# Antibody Recognition of the Peptide Chaperone PqqD

The target is the pyrroloquinoline quinone biosynthesis peptide chaperone PqqD from Actinomycetes, perhaps a single domain of it.

Target sequence: MDESSRPELTPHVRVTFDRVREQHLLLAPEAVSVLNPTGAAVLELCDGRRSVAEIVEELRGRYEHVPPDEVAQFLARLVGKRYLEVRDA

Starting antibody, heavy and light variable domains: VH: EVQLLESGPELVRLGASVKVSCKASGYTFTDYNMYWVKQSHGKSLEWIGYIDPYTGDTSYNQKFKGKATLTVDKSSSTAFMHLNSLTSEDSAVYYCARALGLITDFGAMGYWGQGTSVTVSS VL: DIVMTQAAPSVPVTPGESVSISCRSSKSLEDIFVPNRFYWFLQRPGQSPQLLIYRASNRFSGVPDRFSGSGSGTAFTLRISKVEAEDVGVYYCMQSLQLRATFGGGTKLDVK

Co-folded model of the target and the binder:
């Protein structure tokens, strides 16, 4: 995925926290998937305004060494699955 | 080089407690989850839980809730597992293991300690 | 719980031959975030487990080319070509689809 891409969660897809099981979830019309805290933090930054480069930089507030390829591969897979959309840079 | 050095073997009495340490080096300790795994003699591996060293947040296998408590000391880059109310079933080798990645491979145990043998005797 | 089954507890092999080790999961390990949350580990005698294969088919750093993983969904295979004496040990599969990982029972590779 290009660093300048601006991902956004597609309509009807959201990240939530299950208080009972204390875990993050990605909710879609026909899917519920368990999401680790880091993945949840990444997806909550996918607002259509931030580029991939800006998402990685914001993660550096928490993590000393953020691997950009891991972030890009994670986002690209979700675009391919239609859980994310990409806006023009 | 990523290295995880666990504390030495423990011989402990039935009903007592033990604390196993896992000192990390070669990476930023607070970036990656630390996992704990149990291996009883002649048996497979059992996932105990993990801790996020930055937040202190934990996730436990239900089987080990109340038995194991995971903590960290950020300043020494050391993770700890406390086992209470020991019985003979707690005799095992205990491993710490670091997550392979932050996002995609956070559940993979990429780097392992050498193991700590805990023997519970009456 | 996702049950990981390694039907063969032991597999004999002659050095230089190839062998395959199988693992099945009780649920599909395909994940929307990662292709397959499936892993292979080797535990040599007296040593801690070591990661061999991540996400079903990717060799971890330092793992020789003679190790390869394949499969998806519920059925996975570790292939070891031209087995060497150092390959002796117990091979475990693992899933991480849920936050709570589970391991297979292990397959001992008996190198003659």
């Amino acid at each position: 995925m290009d660093e300048s891409s601006r991902p956004e969660l597609t309509p009807h897809v959201r990240v939530t926290f299950d208080r009972v099981r204390e875990q993050h979830l990605l909710l879609a019309p026909e899917a519920v998937s368990v999401l680790n805290p880091t993945g949840a933090a990444v997806l909550e930054l996918c607002d259509g305004r931030r580029s991939v480069a800006e998402i990685v930089e914001e993660l550096r507030g928490r993590y000393e060494h953020v691997p950009p390829d891991e972030v890009a591969q994670f986002l690209a897979r979700l675009v391919g699955k239609r859980y994310l959309e990409v806006r023009d840079a | 080089e990523v290295q995880l050095l666990e504390s030495g073997p423990e011989l402990v009495r039935l009903g007592a407690s033990v604390k196993v340490s896992c000192k990390a080096s070669g990476y930023t300790f607070t970036d990656y989850n630390m996992y704990w795994v149990k291996q009883s003699h002649g048996k497979s591996l059992e996932w105990i839980g993990y801790i996020d060293p930055y937040t202190g947040d934990t996730s436990y296998n239900q089987k080990f809730k109340g038995k194991a408590t995971l903590t960290v000391d950020k300043s020494s880059s050391t993770a700890f597992m406390h086992l209470n109310s020991l019985t003979s079933e707690d005799s095992a080798v205990y491993y710490c293991a670091r997550a392979l990645g932050l996002i995609t491979d956070f559940g993979a145990m990429g780097y392992w300690g050498q193991g700590t043998s805990v023997t519970v005797s009456s | 719980d996702i049950v990981m089954t390694q039907a063969a507890p032991s597999v004999p092999v002659t050095p230089g031959e190839s062998v395959s080790i199988s693992c099945r999961s009780s649920k599909s390990l395909e994940d929307i975030f990662v292709p397959n949350r499936f892993y292979w580990f080797l535990q040599r005698p007296g040593q801690s487990p070591q990661l061999l294969i991540y996400r079903a088919s990717n060799r971890f750093s330092g793992v020789p080319d003679r190790f390869s993983g394949s499969g998806s969904g519920t059925a996975f295979t570790l292939r070891i070509s031209k087995v060497e004496a150092e390959d002796v040990g117990v091979y475990y599969c693992m899933q991480s689809l849920q936050l709570r990982a589970t391991f297979g029972g292990g397959t001992k590779l008996d190198v003659k």

Structures and effects alike were computed, not measured: each effect rests on how a structure prediction model scored the interface. Residues are numbered sequentially along each chain.

## Heavy-chain Asp31 to tyrosine, heavy-chain Leu102 to glycine

With tyrosine in place of Asp31 (CDR-H1) and glycine in place of Leu102 (CDR-H3), computed binding went down sharply, and the parent was kept. In the parent, Asp31 packed on the target's Tyr63 and Glu64 and hydrogen-bonded to the backbone of Glu64 and His65. Leu102 packed on Tyr63 and Pro67, and its own backbone bonded to Thr38 and Glu70. The variant gave no dependable pose. Glycine has no side chain to replace leucine's packing, which may have contributed, but the two effects cannot be separated.

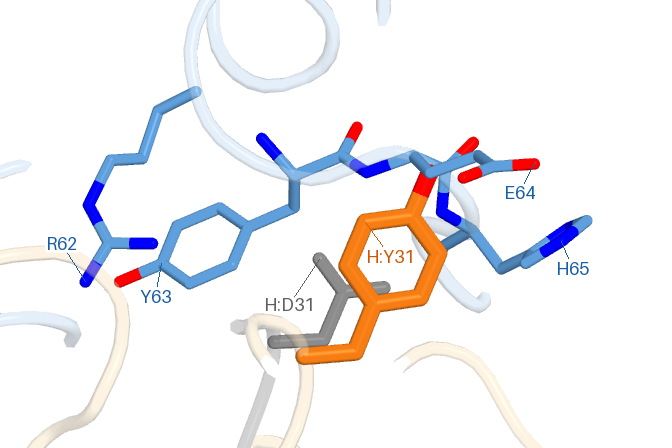
Tyrosine (orange) in place of heavy-chain Asp31 (gray), laid onto the parent's pose, near the target's Arg62, Tyr63, Glu64 and His65 (blue). Only one of the repeated predictions is pictured each time, with dashes for its possible hydrogen bonds; only those that persist from model to model count as bonds in the text.

## Heavy-chain Phe106 to isoleucine, light-chain Asp31 to serine

Isoleucine in place of heavy-chain Phe106 (CDR-H3), joined by serine in place of light-chain Asp31 (CDR-L1), was predicted to be very harmful. The parent stood. Phe106 had packed on the target's Asn36, while light-chain Asp31 had bonded to Arg77 through its backbone. No trustworthy placement emerged for either new residue. Isoleucine lacks the aromatic face of phenylalanine, a possible factor, though the pair was tested only together.

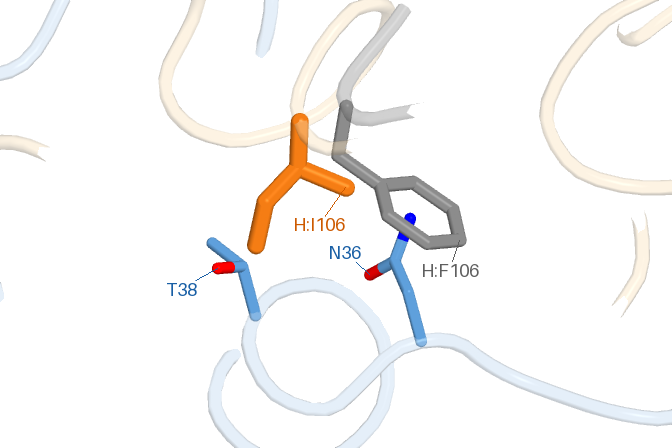
Isoleucine in place of heavy-chain Phe106, near the target's Asn36 and Thr38.

## Heavy-chain Thr28 to serine

Serine in place of heavy-chain Thr28 (CDR-H1) made a poorer predicted binder, so threonine stayed. Both residues hydrogen-bonded to the target's Glu64 and packed against it, and light-chain Val34 even gained a backbone hydrogen bond to Arg77. These contacts do not explain the decline.

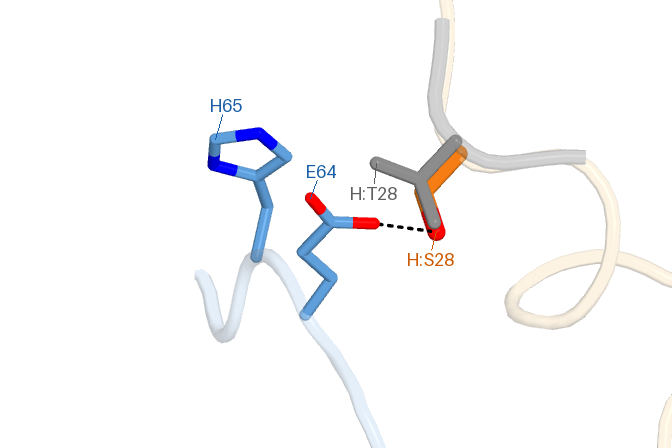
Serine in place of heavy-chain Thr28, near the target's Glu64 and His65.

## Heavy-chain Tyr54 to valine, heavy-chain Ile103 to phenylalanine

The variant with valine in place of Tyr54 (CDR-H2) and phenylalanine in place of Ile103 (CDR-H3) underperformed badly in silico, leaving the parent unchanged. Tyr54 had packed on the target's Arg62. Ile103 had sat among Thr38, Glu70, Val71 and Phe74, with a backbone hydrogen bond to Glu70. Neither replacement was placed with confidence. Phenylalanine may have been too bulky for the space isoleucine filled, but valine's share of the loss is unknown.

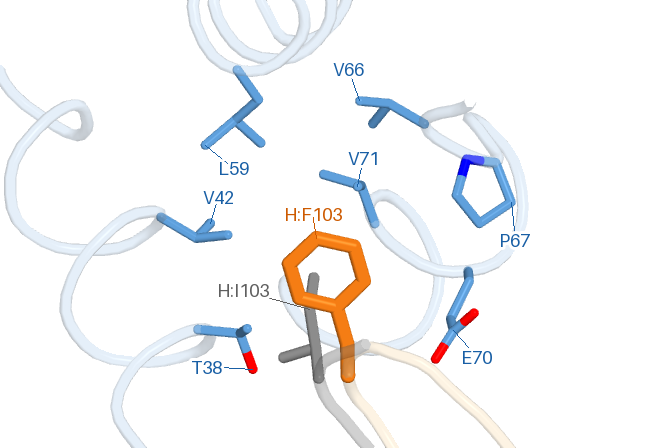
Phenylalanine in place of heavy-chain Ile103, near the target's Thr38, Val42, Leu59, Val66, Pro67, Glu70 and Val71.

## Light-chain Pro35 to aspartate

Aspartate in place of light-chain Pro35 (CDR-L1) was predicted to improve binding, and the variant became the new parent. Proline had only packed on the target's Arg77; aspartate formed a salt bridge with it. Neighboring Val34 also gained a backbone hydrogen bond to Arg77. The likely reason is charge: a negative side chain now faced a positive one.

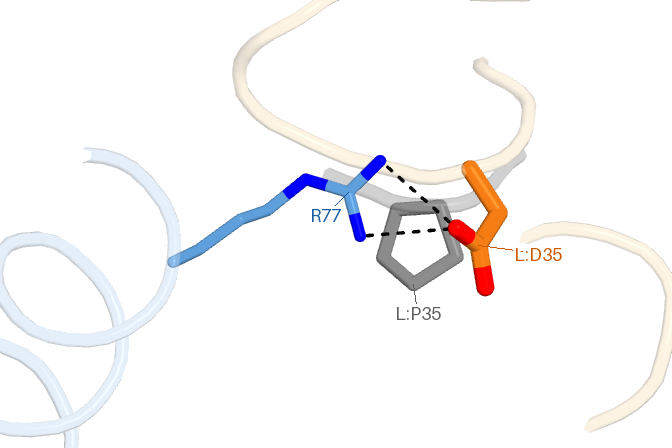
Aspartate in place of light-chain Pro35, beside the target's Arg77.

## Heavy-chain Asp52 to phenylalanine

Phenylalanine in place of heavy-chain Asp52 (CDR-H2) was predicted to impair binding severely, and aspartate was retained. Asp52 had formed a salt bridge with the target's Arg62. Phenylalanine, which took up no reliable position, carries no charge to offer that arginine, and this probably explains much of the loss.

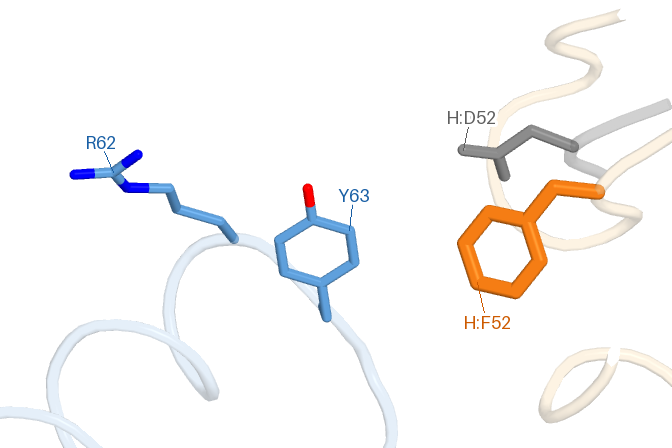
Phenylalanine in place of heavy-chain Asp52, near the target's Arg62 and Tyr63.

## Heavy-chain Phe106 to leucine, light-chain Phe33 to tyrosine

Leucine in place of heavy-chain Phe106 and tyrosine in place of light-chain Phe33 (CDR-L1) gave a variant that underperformed in silico; neither was adopted. Leu106 still packed on the target's Asn36 but exchanged Pro37 for Thr38. Tyr33 hydrogen-bonded to the backbone of Val34 and Asn36, yet lost its packing on Leu26 and Ser33 and its backbone bond to Arg77. Light-chain Leu99 also let go of Val34 and Asn36. Tyrosine's polar hydroxyl may have suited this largely greasy pocket poorly, though leucine could share the blame.

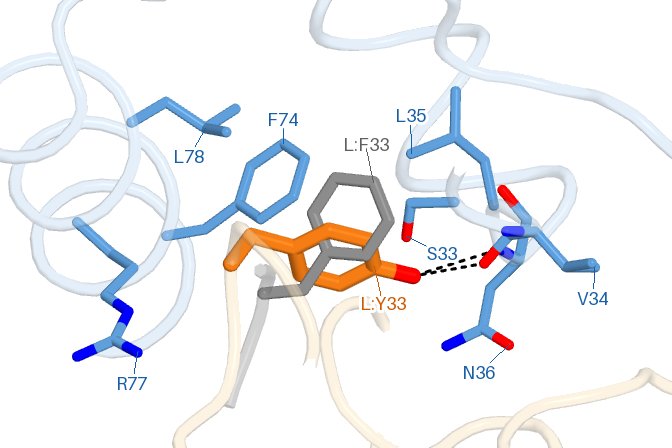
Tyrosine in place of light-chain Phe33, near the target's Ser33, Val34, Leu35, Asn36, Phe74, Arg77 and Leu78.

## Heavy-chain Gly101 to serine, light-chain Ile32 to valine

Serine in place of heavy-chain Gly101 (CDR-H3) and valine in place of light-chain Ile32 (CDR-L1) together made a better predicted binder. Both were carried forward. Gly101 had made only marginal contact with the target's Glu70, whereas Ser101 hydrogen-bonded to it. Val32 kept its backbone bond to Arg77 and its packing on Tyr83, but no longer packed on Leu26 or Ser33. The new polar contact with Glu70 is a reasonable explanation, although the pair was not separated.

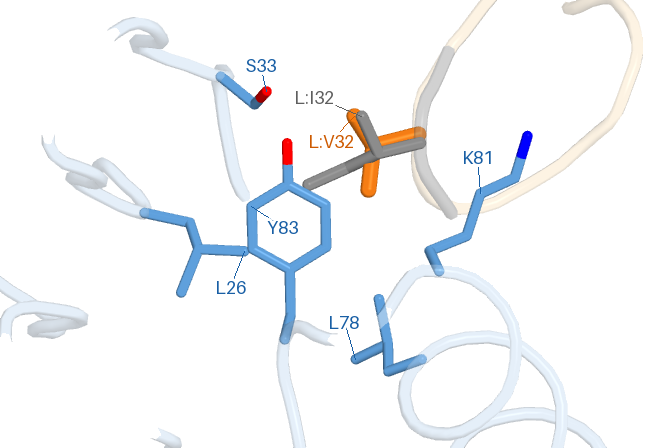
Valine in place of light-chain Ile32, near the target's Leu26, Ser33, Leu78, Lys81 and Tyr83.

## Heavy-chain Ile103 to threonine, light-chain Asp35 to asparagine

Threonine in place of heavy-chain Ile103, with asparagine in place of light-chain Asp35, was predicted to be strongly harmful, and the parent remained. Ile103 had packed on the target's Thr38, Glu70, Val71 and Phe74; Asp35 had held its salt bridge with Arg77. The variant's pose could not be trusted. Asparagine is uncharged and cannot replace a salt bridge, which may account for part of the drop, but threonine's part is unresolved.

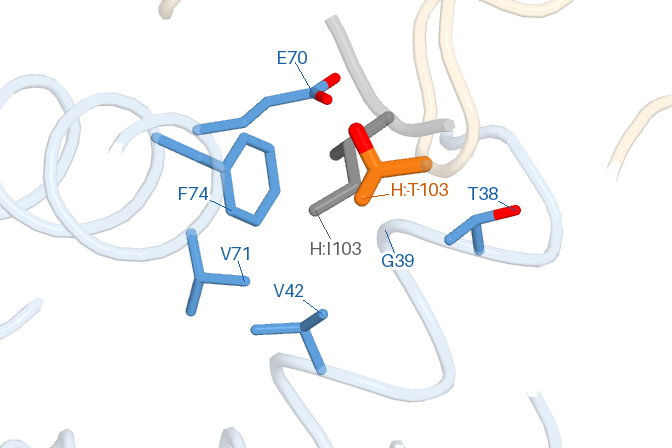
Threonine in place of heavy-chain Ile103, laid onto the parent's pose, near the target's Thr38, Gly39, Val42, Glu70, Val71 and Phe74.

## Heavy-chain Thr28 to isoleucine, light-chain Val34 to tyrosine

Computed binding went down steeply with isoleucine in place of heavy-chain Thr28 and tyrosine in place of light-chain Val34 (CDR-L1), so both were dropped. Ile28 still packed on the target's Glu64 but, lacking a hydroxyl, lost the hydrogen bond. Tyr34 packed on Lys81, while the backbone bonds to Arg77 from light-chain Asp31, Val32 and position 34 disappeared. The larger tyrosine may have displaced this loop, though the two replacements were not tested apart.

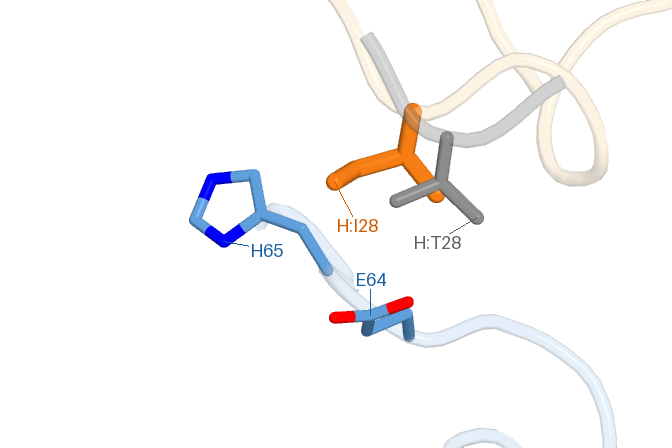
Isoleucine in place of heavy-chain Thr28, near the target's Glu64 and His65.

## Heavy-chain Leu102 to lysine

Lysine in place of heavy-chain Leu102 proved a far poorer predicted binder, and leucine was kept. Leu102 had packed on the target's Thr38 and Tyr63 and formed a backbone bond to Thr38. Lys102 lost all of these, gaining backbone bonds to Asn36 and Glu70 instead. Nearby, heavy-chain Asp31 gave up the backbone of Glu64, and Asp52 came close to Glu64, a like charge. Lysine's charged, polar end was probably a poor substitute for greasy packing.

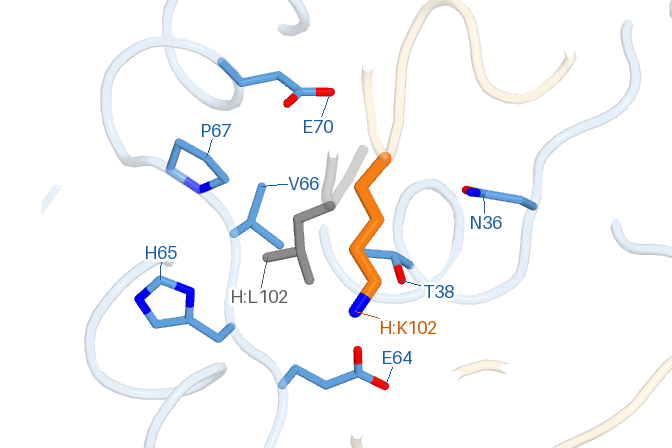
Lysine in place of heavy-chain Leu102, near the target's Asn36, Thr38, Glu64, His65, Val66, Pro67 and Glu70.

## Heavy-chain Leu102 to methionine

Methionine in place of heavy-chain Leu102 also underperformed in silico by a wide margin, and the parent was unchanged. Met102 still packed on the target's Thr38 and Tyr63 and added Pro67. What disappeared was the backbone hydrogen bond to Thr38. That loss may matter, but it seems small beside the size of the predicted effect, which the contacts leave partly unexplained.

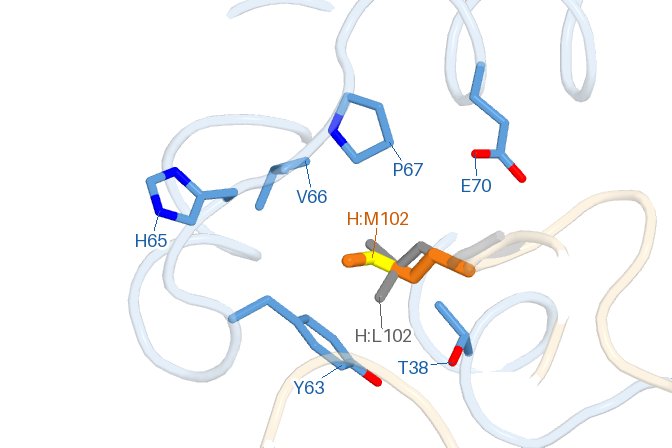
Methionine in place of heavy-chain Leu102, near the target's Thr38, Tyr63, His65, Val66, Pro67 and Glu70.

## Heavy-chain Thr104 to glycine, light-chain Leu99 to proline

Glycine in place of heavy-chain Thr104 (CDR-H3) and proline in place of light-chain Leu99 (CDR-L3) were, as a pair, predicted to impair binding greatly. The parent was retained. Thr104 had bonded to the target's Glu70 through both backbone and side chain, and Leu99 had packed on Asn36. The model found no convincing pose for the variant. Glycine has no hydroxyl to offer Glu70, a possible cause, but this pairing could not clear or convict the proline.

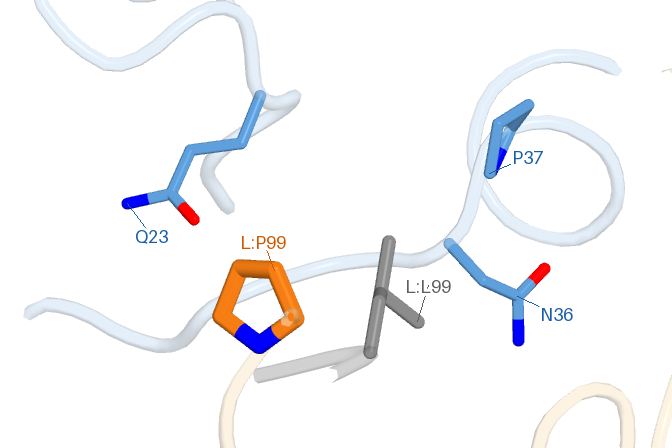
Proline in place of light-chain Leu99, laid onto the parent's pose, near the target's Gln23, Asn36 and Pro37.

## Heavy-chain Asp52 to phenylalanine, light-chain Asp35 to proline

With phenylalanine in place of heavy-chain Asp52 and proline in place of light-chain Asp35, the variant was predicted to be markedly harmful and was set aside. Phe52 packed on the target's Tyr63 and Pro35 on Arg77, but the salt bridges to Arg62 and Arg77 were both gone. Heavy-chain Asp31 also lost its packing on Tyr63 and Glu64. Losing two charge pairs at once is the likeliest explanation.

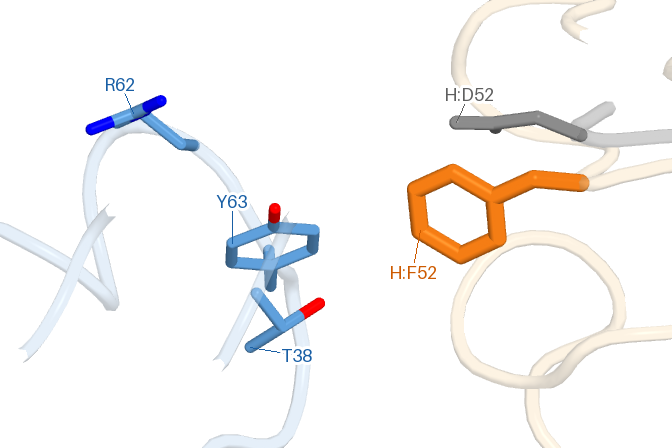
Phenylalanine in place of heavy-chain Asp52, near the target's Thr38, Arg62 and Tyr63.

## Heavy-chain Ser101 to threonine

Threonine in place of heavy-chain Ser101 was predicted to be harmless, leaving computed binding about the same; serine stayed in the parent. Either residue hydrogen-bonded to the target's Glu70. Since both carry a hydroxyl, the extra methyl group apparently made little difference.

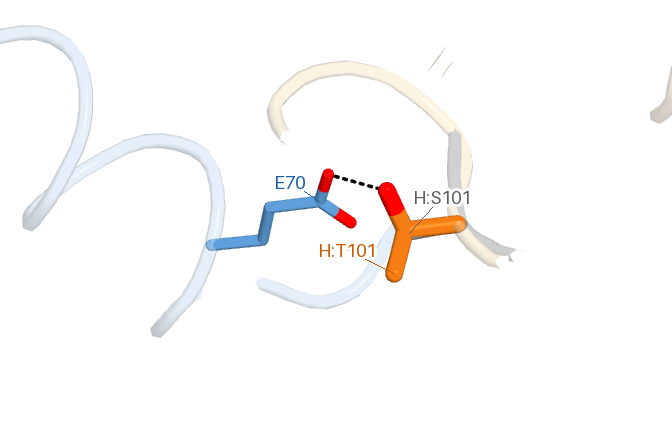
Threonine in place of heavy-chain Ser101, beside the target's Glu70.

## Light-chain Phe33 to valine, light-chain Leu99 to proline

Valine in place of light-chain Phe33 and proline in place of light-chain Leu99 outperformed the parent in silico, and both were carried forward. Val33 packed on the same target residues as phenylalanine had: Leu26, Ser33, Leu35, Phe74 and Leu78. Pro99 made only slight contact with Gln23 and Val34. Backbone bonds from the light chain to Arg77 were lost, while heavy-chain Leu102 and Asp105 gained backbone bonds to Asn36 and Ile103 reached Val42. Valine's nonpolar character probably suited the pocket, but the gain belongs to the pair.

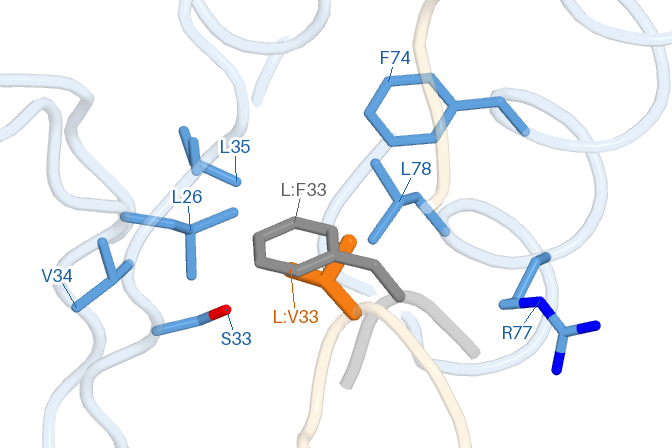
Valine in place of light-chain Phe33, near the target's Leu26, Ser33, Val34, Leu35, Phe74, Arg77 and Leu78.

## Heavy-chain Ile103 to leucine, heavy-chain Asp105 to phenylalanine

Leucine in place of heavy-chain Ile103 and phenylalanine in place of heavy-chain Asp105 (CDR-H3) made a much poorer predicted binder, and the parent was kept. Leu103 held most of isoleucine's contacts but lost the target's Val42. Phe105 settled against nothing, and the backbone bond to Asn36 vanished. Thr104 also lost both hydrogen bonds to Glu70. A bulky aromatic residue at 105 may have disturbed the loop, though leucine cannot be excluded.

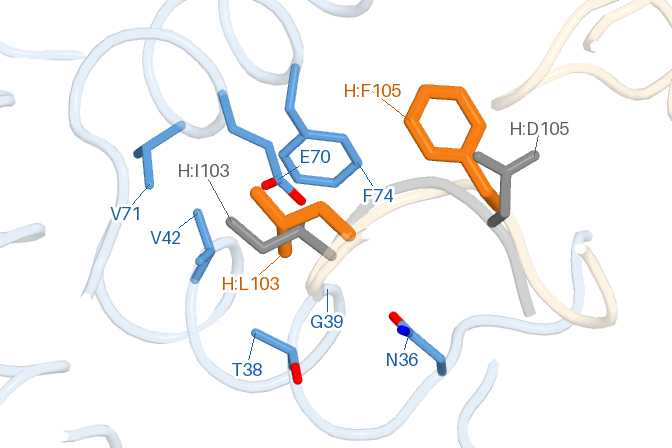
Leucine in place of heavy-chain Ile103 and phenylalanine in place of Asp105, near the target's Asn36, Thr38, Gly39, Val42, Glu70, Val71 and Phe74.

## Light-chain Asp35 to glutamine

Glutamine in place of light-chain Asp35 was predicted to be harmful, so aspartate remained. Asp35 had formed salt bridges with the target's Arg77 and Lys81; Gln35 made no lasting contact, and light-chain Val33 lost its packing on Leu78. Glutamine is polar but uncharged, which fits the loss.

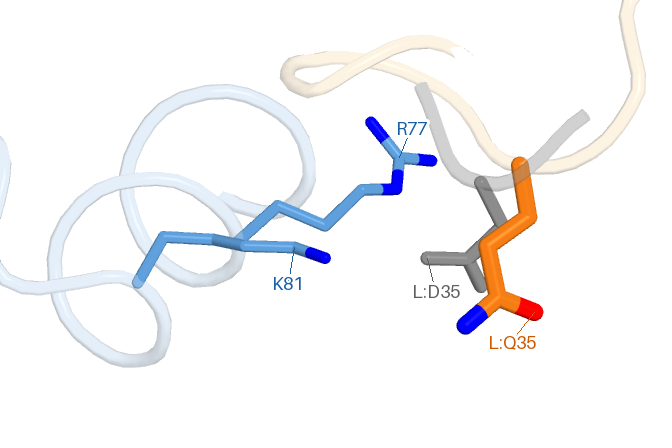
Glutamine in place of light-chain Asp35, near the target's Arg77 and Lys81.

## The best design

The best design carried five replacements: serine at heavy-chain 101, and valine, valine, aspartate and proline at light-chain 32, 33, 35 and 99. It was predicted to bind far better than the starting antibody.

Final antibody, heavy and light variable domains: VH: EVQLLESGPELVRLGASVKVSCKASGYTFTDYNMYWVKQSHGKSLEWIGYIDPYTGDTSYNQKFKGKATLTVDKSSSTAFMHLNSLTSEDSAVYYCARALSLITDFGAMGYWGQGTSVTVSS VL: DIVMTQAAPSVPVTPGESVSISCRSSKSLEDVVVDNRFYWFLQRPGQSPQLLIYRASNRFSGVPDRFSGSGSGTAFTLRISKVEAEDVGVYYCMQSLQPRATFGGGTKLDVK

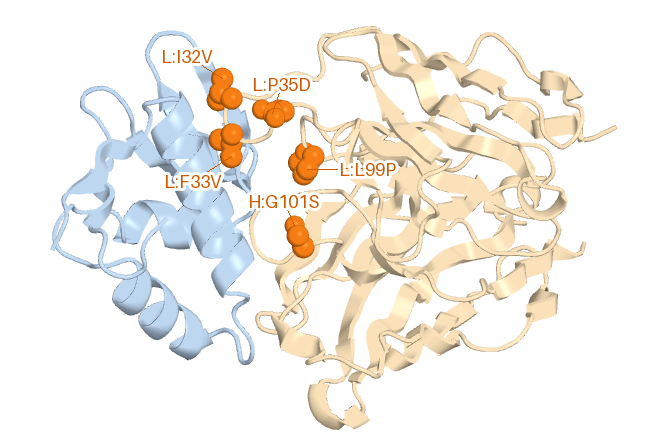
The whole final complex, with the target in pale blue, the antibody in pale orange and the replaced side chains as orange spheres.

## What this target wants from a binder

The predictions favored acidic side chains opposite the target's basic residues. Light-chain position 35 gave the clearest lesson: aspartate, facing Arg77 and Lys81, surpassed proline and glutamine in single replacements. Heavy-chain Asp52 played the same part for Arg62, and phenylalanine there was costly even alone.

Glu70 appeared to welcome hydroxyl groups. Serine and threonine were equivalent at heavy-chain 101, although serine's advantage over glycine was seen only alongside another replacement. Thr104 bonded to Glu70 too, but its value was never isolated.

Heavy-chain position 102 favored leucine, against Thr38, Tyr63, Val66 and Pro67. Lysine and even methionine fared far worse, so greasiness alone was not enough. Ile103, beside Val42, Val71 and Phe74, is best left alone: phenylalanine, threonine and leucine all accompanied large losses, always with a partner. Phe106, near Asn36 and Pro37, also merits caution, with the same doubt.

At light-chain 33, the pocket of Leu26, Leu35, Phe74 and Leu78 seemed to prefer a nonpolar side chain; valine appeared in a better pair and tyrosine in a worse one. Proline at light-chain 99 depended on its company, failing beside glycine at heavy-chain 104 and succeeding beside valine at 33. Heavy-chain Thr28 was best kept, since even serine was predicted to cost binding.